The target is hexulose-6-phosphate synthase from Betaproteobacteria, possibly just one domain of it.

Target sequence: MSKRQKRLERFLAIPKDFRWDELVTVMEDLGFDLDQSGGGSHGHFVLRTDPDKVIATYRPHPNGIMYSVQIKETVKKLKELGVLK

Starting antibody Fv, with each chain numbered sequentially: VH: QVHLVQSGSELKKPGASVKVSCKASGYTGTNFVIKWVRQAPGQGLEWMGWITSYKGRPAYAQGFTGRFVFSLDTSVDTAFLEISSLKTEDTGIYYCATLSRSSDSDSSDDYRYVEVWGRGTLVTVSS VL: QSVLTQPPSASGTPGQSVNISCSGSSSNIGYLAVYWYQQLPGTAPKLLIYRYDSRASGVPDRFSGSKSDTSASLAISGLRSEDEADYYCATFDIDTQRFLFGGGTKLTVL

Backbone model:
């Protein structure tokens, strides 16, 4: 099983210790770029094959550990956008 | 509302080049995105790659990283596929496709899939 | 060979149901969306199903999609002669970072 596949499986398990940098990496694996041009903790993931499809995101303060609800919402949007089954 | 109009059929000899166009009309998205798909005679569909006006980046599937070049002219909403050093195995129909939103999709939850395809451009390569 | 495996042909009679399978792997269908396309003779492909079970705009309810583990299935109920076409599954593969088409299934309506 590849590193990309392992990261995806971990993400989908909604782990309690999932870091911001792990989220960015798995979203890049799924074909998104992170856009933080606003300079704060907020940004959005932009789908490379359809850049009008975006997922709003923010870096959790202070530890960069994702809240489970953020992961769940991201998974829900990935399904709605037709990326995940 | 979005329509993709592709250029007409091409008859070429091996070693020549061809440039296929794909013009979008009625496109209202922030970014112009075109996917390219090839279909050899009697064969299935083959993903070639895509190009987007977002940062102007083409992406090519494996096997299409050499003689195949995607480009955009956003001033006329037109994408191009150029194939150099044509081979007889390049014979086939070349489709362009894009996504379009439904007319009532104002929210992120209303991203209904409307996928628009051009009618295809037949490229025939024979001696 | 294609990573996505479909039967090369399928058949049914008007009014019946038919299923077309698509076998993939854990790097694609196992987690990622599956798309189904219809290609009527002499025409461009048309998107039928996205995600795995969501119908594209204008697609009638008799077309439905499903999944199981690393496989997907397209079901066509109330089969009609105009459904005679080639059908392709498609998905993204996270390992190779490319979009894949299945080999296609020629559906004949007898």

None of these binders has been made or tested, so every structure and binding effect is a computed prediction.

## Round 1: heavy L99R, light S26T

Heavy Leu99 rests against target Asp50, and light Ser26 hydrogen-bonds to target Gln5. With both substitutions, predicted affinity increases, and they are carried forward.

Thr26 keeps the hydrogen bond, and neighboring light Ser27 now meets Gln5. Arg99 only grazes Asp50, but a positive charge plausibly suits this acidic spot better than a hydrocarbon does. The gain cannot be assigned to either substitution alone.

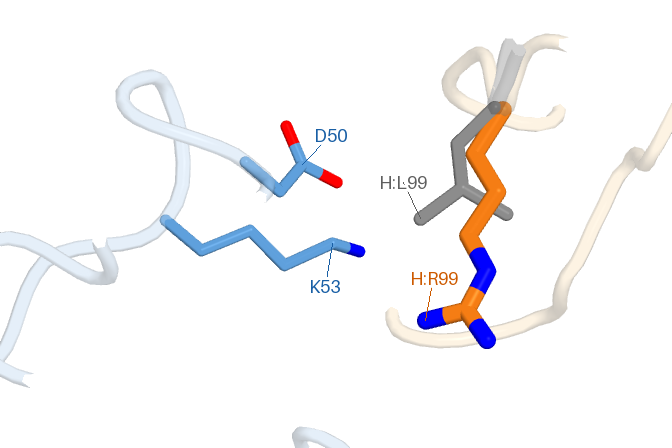
Heavy L99R near target Asp50 and Lys53, with the old side chain gray, the new one orange and target residues blue. Throughout, dashed lines are the polar contacts of just the one model drawn; the description keeps to bonds found in a majority of the models.

## Round 2: light Y31L, Y52T

Light Tyr31 lies on target Leu8, Glu9 and Leu12, hydrogen-bonds to Glu9, and pairs its backbone with that of target Lys85. Light Tyr52 leans on Lys85. Predicted affinity is about unchanged, so the best design so far stays.

Leu31 covers Gln5, Leu8 and Glu9 but loses the tyrosine's hydrogen bonds, while Thr52 gains one to the Lys85 backbone. The gains and losses may cancel.

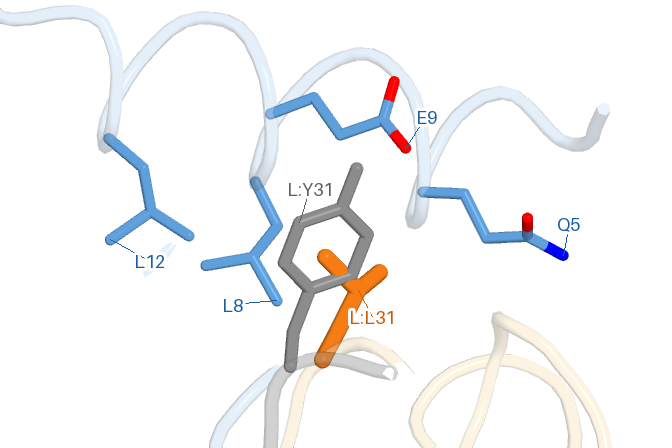
Light Y31L beside target Gln5, Leu8, Glu9 and Leu12.

## Round 3: heavy V33T, Y54K, light T26S

Heavy Val33 touches target Pro51, heavy Tyr54 touches Val46 and Pro51, and light Thr26 hydrogen-bonds to target Gln5. The variant performs about equally in silico and is not kept.

Thr33 contacts Thr49 instead, Lys54 finds no lasting partner, and Ser26 preserves the hydrogen bond. Either the tyrosine's packing contributes little, or another substitution offsets its loss.

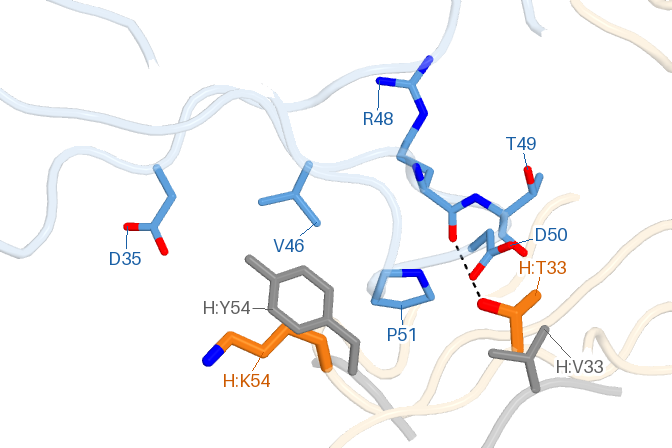
Heavy V33T and Y54K near target Val46, Thr49 and Pro51.

## Round 4: light R51A, D95Y

Light Arg51 lies against target Lys79 and Lys85, despite their like charges. Light Asp95 hydrogen-bonds to target Ser2 and Gln5 and, through backbone, to Arg4. This variant is expected to be a much weaker binder and is dropped.

Ala51 loses touch with the target. Tyr95 rests on Ser2 and retains the backbone bond, but gives up the others. Lost packing at 51, or the loss of an acid near the target's basic N-terminus, could be responsible.

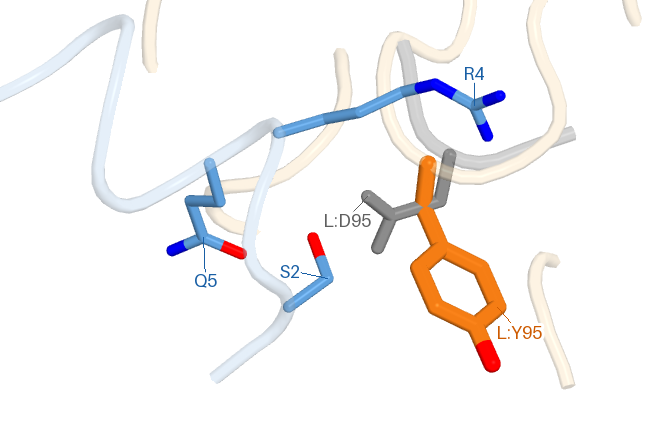
Light D95Y beside target Ser2, Arg4 and Gln5.

## Round 5: heavy V33T, light G30R

Heavy Val33 contacts target Pro51, and light Gly30 makes a backbone hydrogen bond to target Lys85. The pair outperforms the best design so far in silico, and both substitutions are adopted.

Thr33 again moves to Thr49, and Arg30 keeps the backbone bond. These contacts do not explain the gain, although replacing glycine might steady the loop.

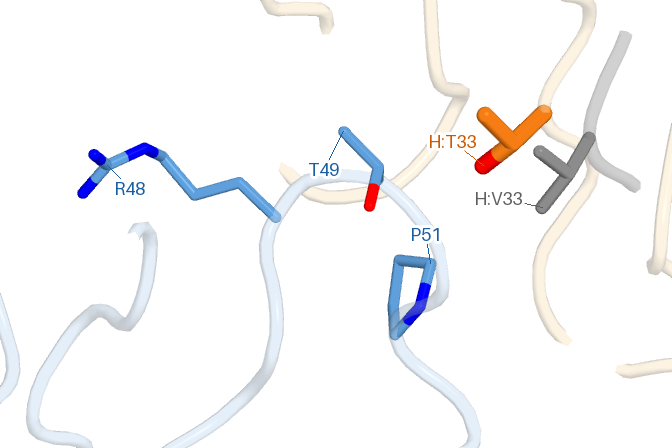
Heavy V33T near target Arg48, Thr49 and Pro51.

## Round 6: heavy N31M, light T26S, R51Q

Heavy Asn31 touches target Pro51, light Thr26 hydrogen-bonds to target Gln5, and light Arg51 lies along target Lys79 and Lys85. Predicted affinity is lower, and the variant is set aside.

Met31 and Ser26 preserve the old contacts. Gln51 bonds to the Lys79 backbone and touches Gly82, but leaves Lys85. As in round 4, arginine's packing may be worth more than its charge repulsion costs, though neither round isolates it.

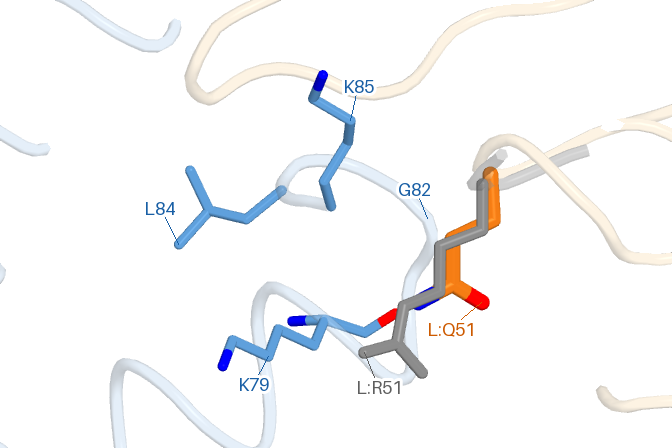
Light R51Q among target Lys79, Gly82, Leu84 and Lys85.

## Round 7: light R30L, Y31Q

Light Arg30 and Tyr31 both bond to target Lys85 through backbone, and Tyr31 also engages Leu8, Glu9 and Leu12. No real change in affinity is predicted, and neither substitution is kept.

Both backbone bonds survive, and Gln31 still covers Leu8 and Leu12 while losing Glu9. This suggests that neither the charge at 30 nor the aromatic ring at 31 is essential.

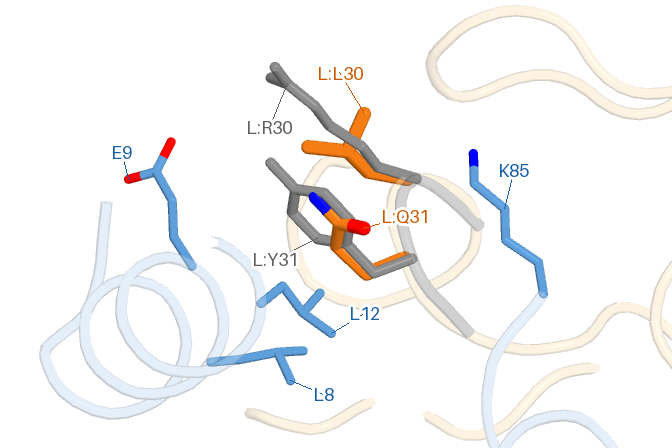
Light R30L and Y31Q near target Leu8, Glu9, Leu12 and Lys85.

## Round 8: heavy S103D, R112Y, light I94M

Heavy Ser103 and Arg112 have no persistent target contact, while light Ile94 sits on target Leu8, Asp29 and Leu30. The variant is expected to be a stronger binder and becomes the best design so far.

Asp103 stays out of contact, but Tyr112 settles against target Lys53 and Leu81. Met94 trades Leu30 for packing and a backbone hydrogen bond with Arg4. Elsewhere, heavy Lys35 forms a salt bridge with target Asp50, and heavy Thr33 bonds to Asp52. A neutral ring probably suits a lysine and leucine surface better than arginine does, but the credit belongs to the whole set.

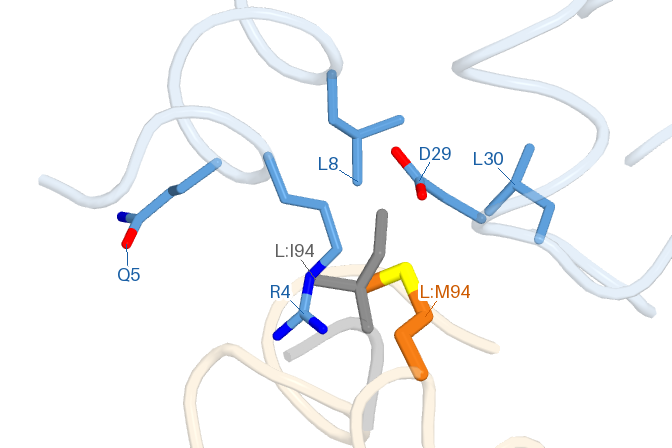
Light I94M near target Arg4, Leu8, Asp29 and Leu30.

## Round 9: heavy Y54K, D109E, light F99L

Heavy Tyr54 now hydrogen-bonds to target Asp52 and to the backbone of Pro51 and Asp52. Heavy Asp109 only brushes target Glu80, as light Phe99 does Thr49. Predicted affinity holds roughly level, and the variant is not adopted.

Lys54 makes only marginal contact, and Glu109 and Leu99 make nothing lasting. The tyrosine's hydrogen bonds appear dispensable, at least with a positive charge in their place.

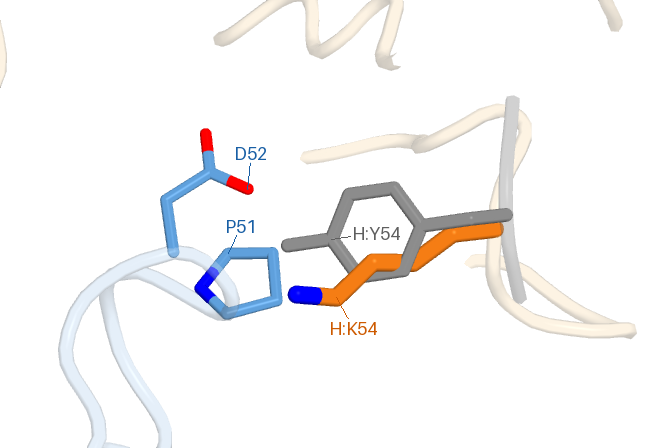
Heavy Y54K beside target Pro51 and Asp52.

## Round 10: heavy Y54F, light L32G

Heavy Tyr54 bonds to target Pro51 and Asp52, while light Leu32 sits at the edge of contact with target Leu30, Val83, Leu84 and Lys85. The variant underperforms severely in silico and is discarded.

It cannot be placed reliably on the target, so its contacts are unknown. Since Tyr54 has proved replaceable, suspicion falls on Gly32, which could loosen the loop that grips the target's C-terminus.

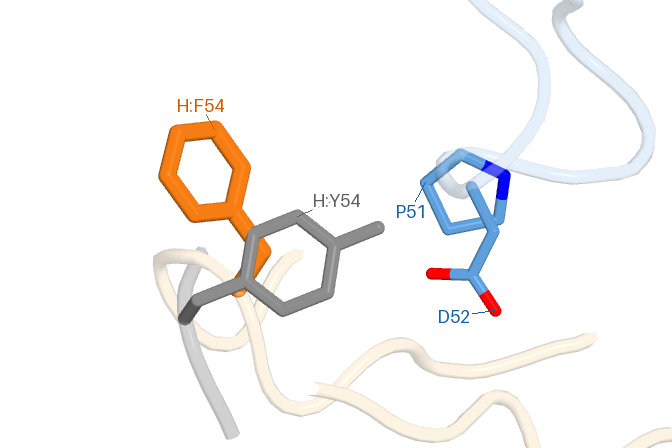
Heavy Y54F, laid onto the earlier design's pose, beside target Pro51 and Asp52.

## Round 11: heavy K35R, light T26I, Y31S

Heavy Lys35 forms a salt bridge with target Asp50. Light Thr26 touches target Gln5, and light Tyr31 engages Gln5, Leu8, Glu9 and the Lys85 backbone. Predicted affinity decreases sharply, so the best design so far stands.

Arg35 loses the salt bridge despite keeping the charge, and Ile26 contacts Met1 and Gln5. Ser31 still bonds to Gln5 and Lys85 but no longer covers Leu8, which the tolerated leucine and glutamine both did. The lost bridge and lost packing are both plausible causes.

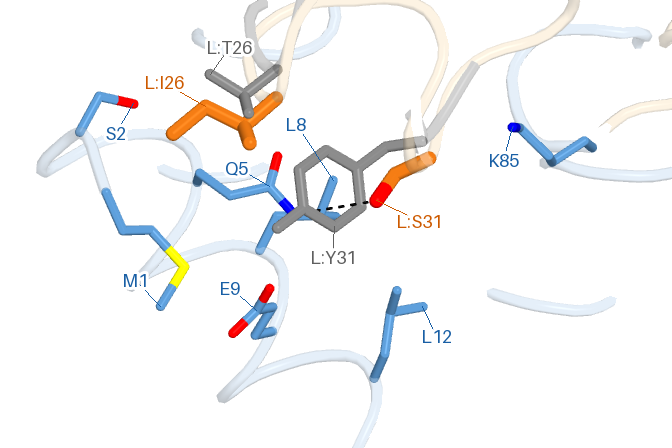
Light T26I and Y31S near target Met1, Gln5, Leu8, Glu9 and Lys85.

## Round 12: heavy Y54F, light Y31H, L32I

Heavy Tyr54 bonds to target Pro51 and Asp52, light Tyr31 lies on the target's N-terminal helix, and light Leu32 borders its C-terminus. A weaker binder is expected, and the variant is not kept.

The pose shifts. Phe54 rests on Val46 and Pro51 without hydrogen bonds, His31 keeps much of the tyrosine's role, and Ile32 remains marginal. Heavy Thr33 and Trp50 lose their bonds to target Asp52 and Arg48, so the cost may be spread across the interface.

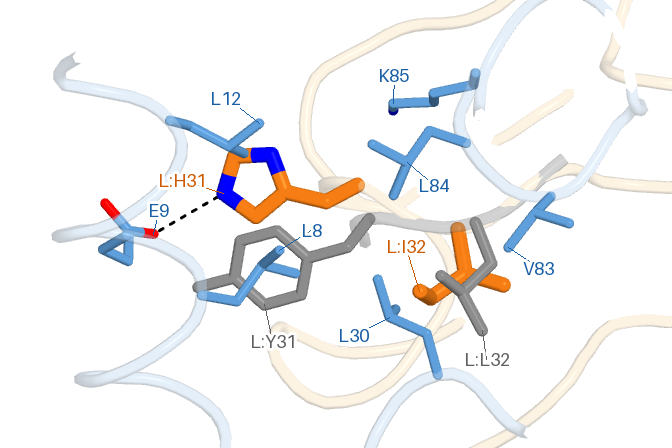
Light Y31H and L32I among target Leu8, Glu9, Leu12, Leu30 and Val83 to Lys85.

## Round 13: heavy S100L, Y112K, light L32F

Heavy Ser100 has no stable target contact, heavy Tyr112 lies on target Lys53 and Leu81, and light Leu32 skims target Leu30 and Val83 to Lys85. The variant underperforms in silico and is dropped.

Phe32 gains packing with Leu30, Val83 and Leu84, but neither Leu100 nor Lys112 engages the target, and heavy Arg99 loses its salt bridge to Asp52. Like arginine before it, lysine at 112 seems a poor partner for target Lys53.

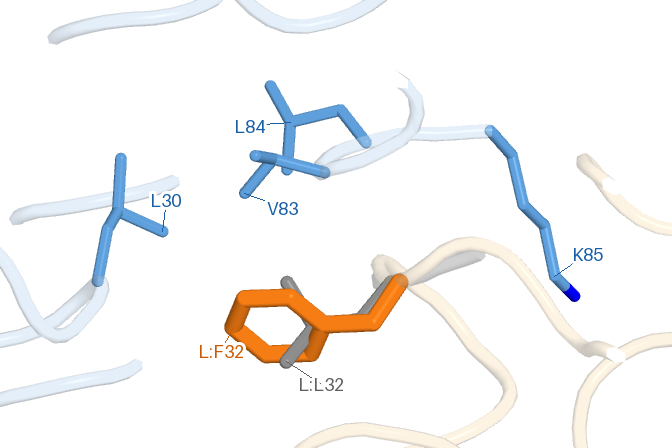
Light L32F beside target Leu30, Val83, Leu84 and Lys85.

## Round 14: heavy K35N, R99K, light Y35R

Heavy Lys35 forms a salt bridge with target Asp50, and heavy Arg99 with Asp50 and Asp52. Light Tyr35 hydrogen-bonds to the backbone of target Gly82. Predicted affinity is far lower, and none of the substitutions is retained.

Asn35 loses contact, Lys99 scarcely reaches Asp50, and light Arg35 brings positive charge near target Lys53. Broken salt bridges and added repulsion probably compound each other.

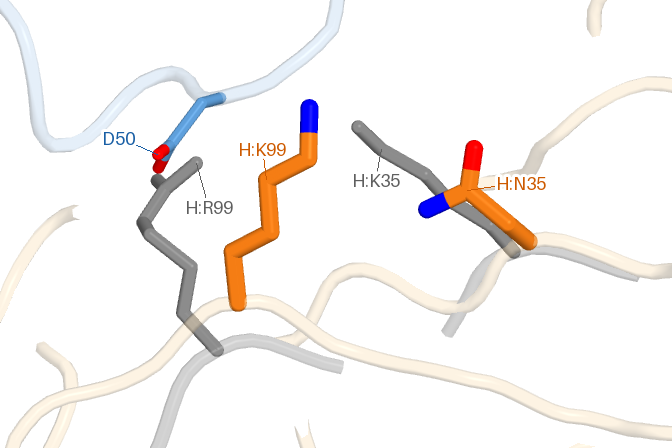
Heavy K35N and R99K near target Asp50, with the old binder laid onto the new pose.

## Round 15: light L32N, Y35F

Light Leu32 borders target Leu30 and Val83 to Lys85, and light Tyr35 bonds to the target Gly82 backbone. The result is expected to be a far weaker binder and is discarded.

No dependable pose emerges. Phenylalanine lacks tyrosine's hydroxyl, and asparagine puts a polar group beside a largely hydrophobic patch, so either could be the cause.

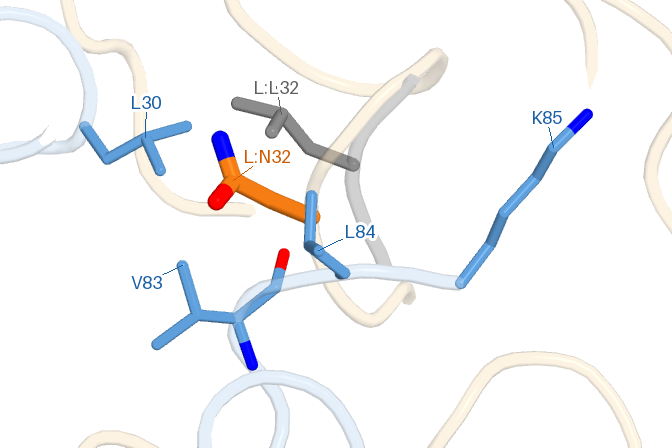
Light L32N, laid onto the earlier design's pose, near target Leu30, Val83, Leu84 and Lys85.

## What the predictions favor

The best design overall comes from round 8. It carries heavy V33T, L99R, S103D and R112Y with light S26T, G30R and I94M, and it far outperforms the start in silico, with a confidently modelled interface.

Final sequence: VH: QVHLVQSGSELKKPGASVKVSCKASGYTGTNFTIKWVRQAPGQGLEWMGWITSYKGRPAYAQGFTGRFVFSLDTSVDTAFLEISSLKTEDTGIYYCATRSRSDDSDSSDDYYYVEVWGRGTLVTVSS VL: QSVLTQPPSASGTPGQSVNISCSGSTSNIRYLAVYWYQQLPGTAPKLLIYRYDSRASGVPDRFSGSKSDTSASLAISGLRSEDEADYYCATFDMDTQRFLFGGGTKLTVL

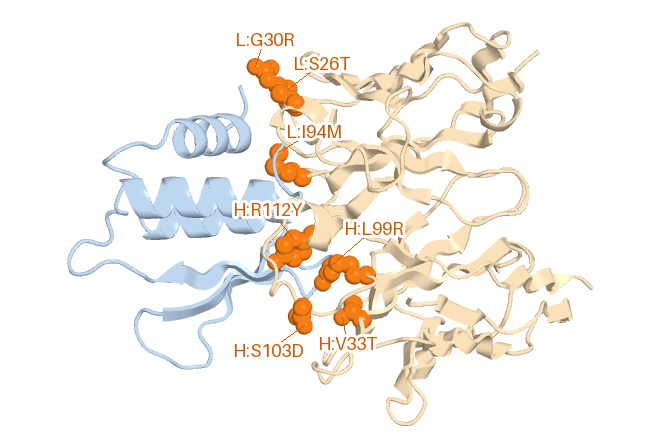
The final complex, with the target pale blue, the binder pale orange and side chains that differ from the start as orange spheres.

At the target's acidic Asp50 to Asp52 loop, the predictions favor salt bridges from heavy Lys35 and Arg99, supported by a hydrogen bond from heavy Thr33. Against target Lys53 and Leu81, they favor a neutral aromatic, heavy Tyr112. On the target's N-terminal helix, they favor a side chain at light 31 large enough to cover Leu8, with light Met94 and Asp95 meeting Arg4.

The target's C-terminus is held by backbone bonds from light residues 30, 31 and 33, the hydroxyl of light Tyr35 and packing from light Arg51. Light Leu32 is worth keeping despite its faint contacts, since every variant replacing it underperforms in silico.

Avoid adding positive charge near target Lys53, shrinking light 31 to serine, or assuming that lysine and arginine are interchangeable in the salt bridges. Because substitutions always come in groups here, these preferences for individual positions remain inferences.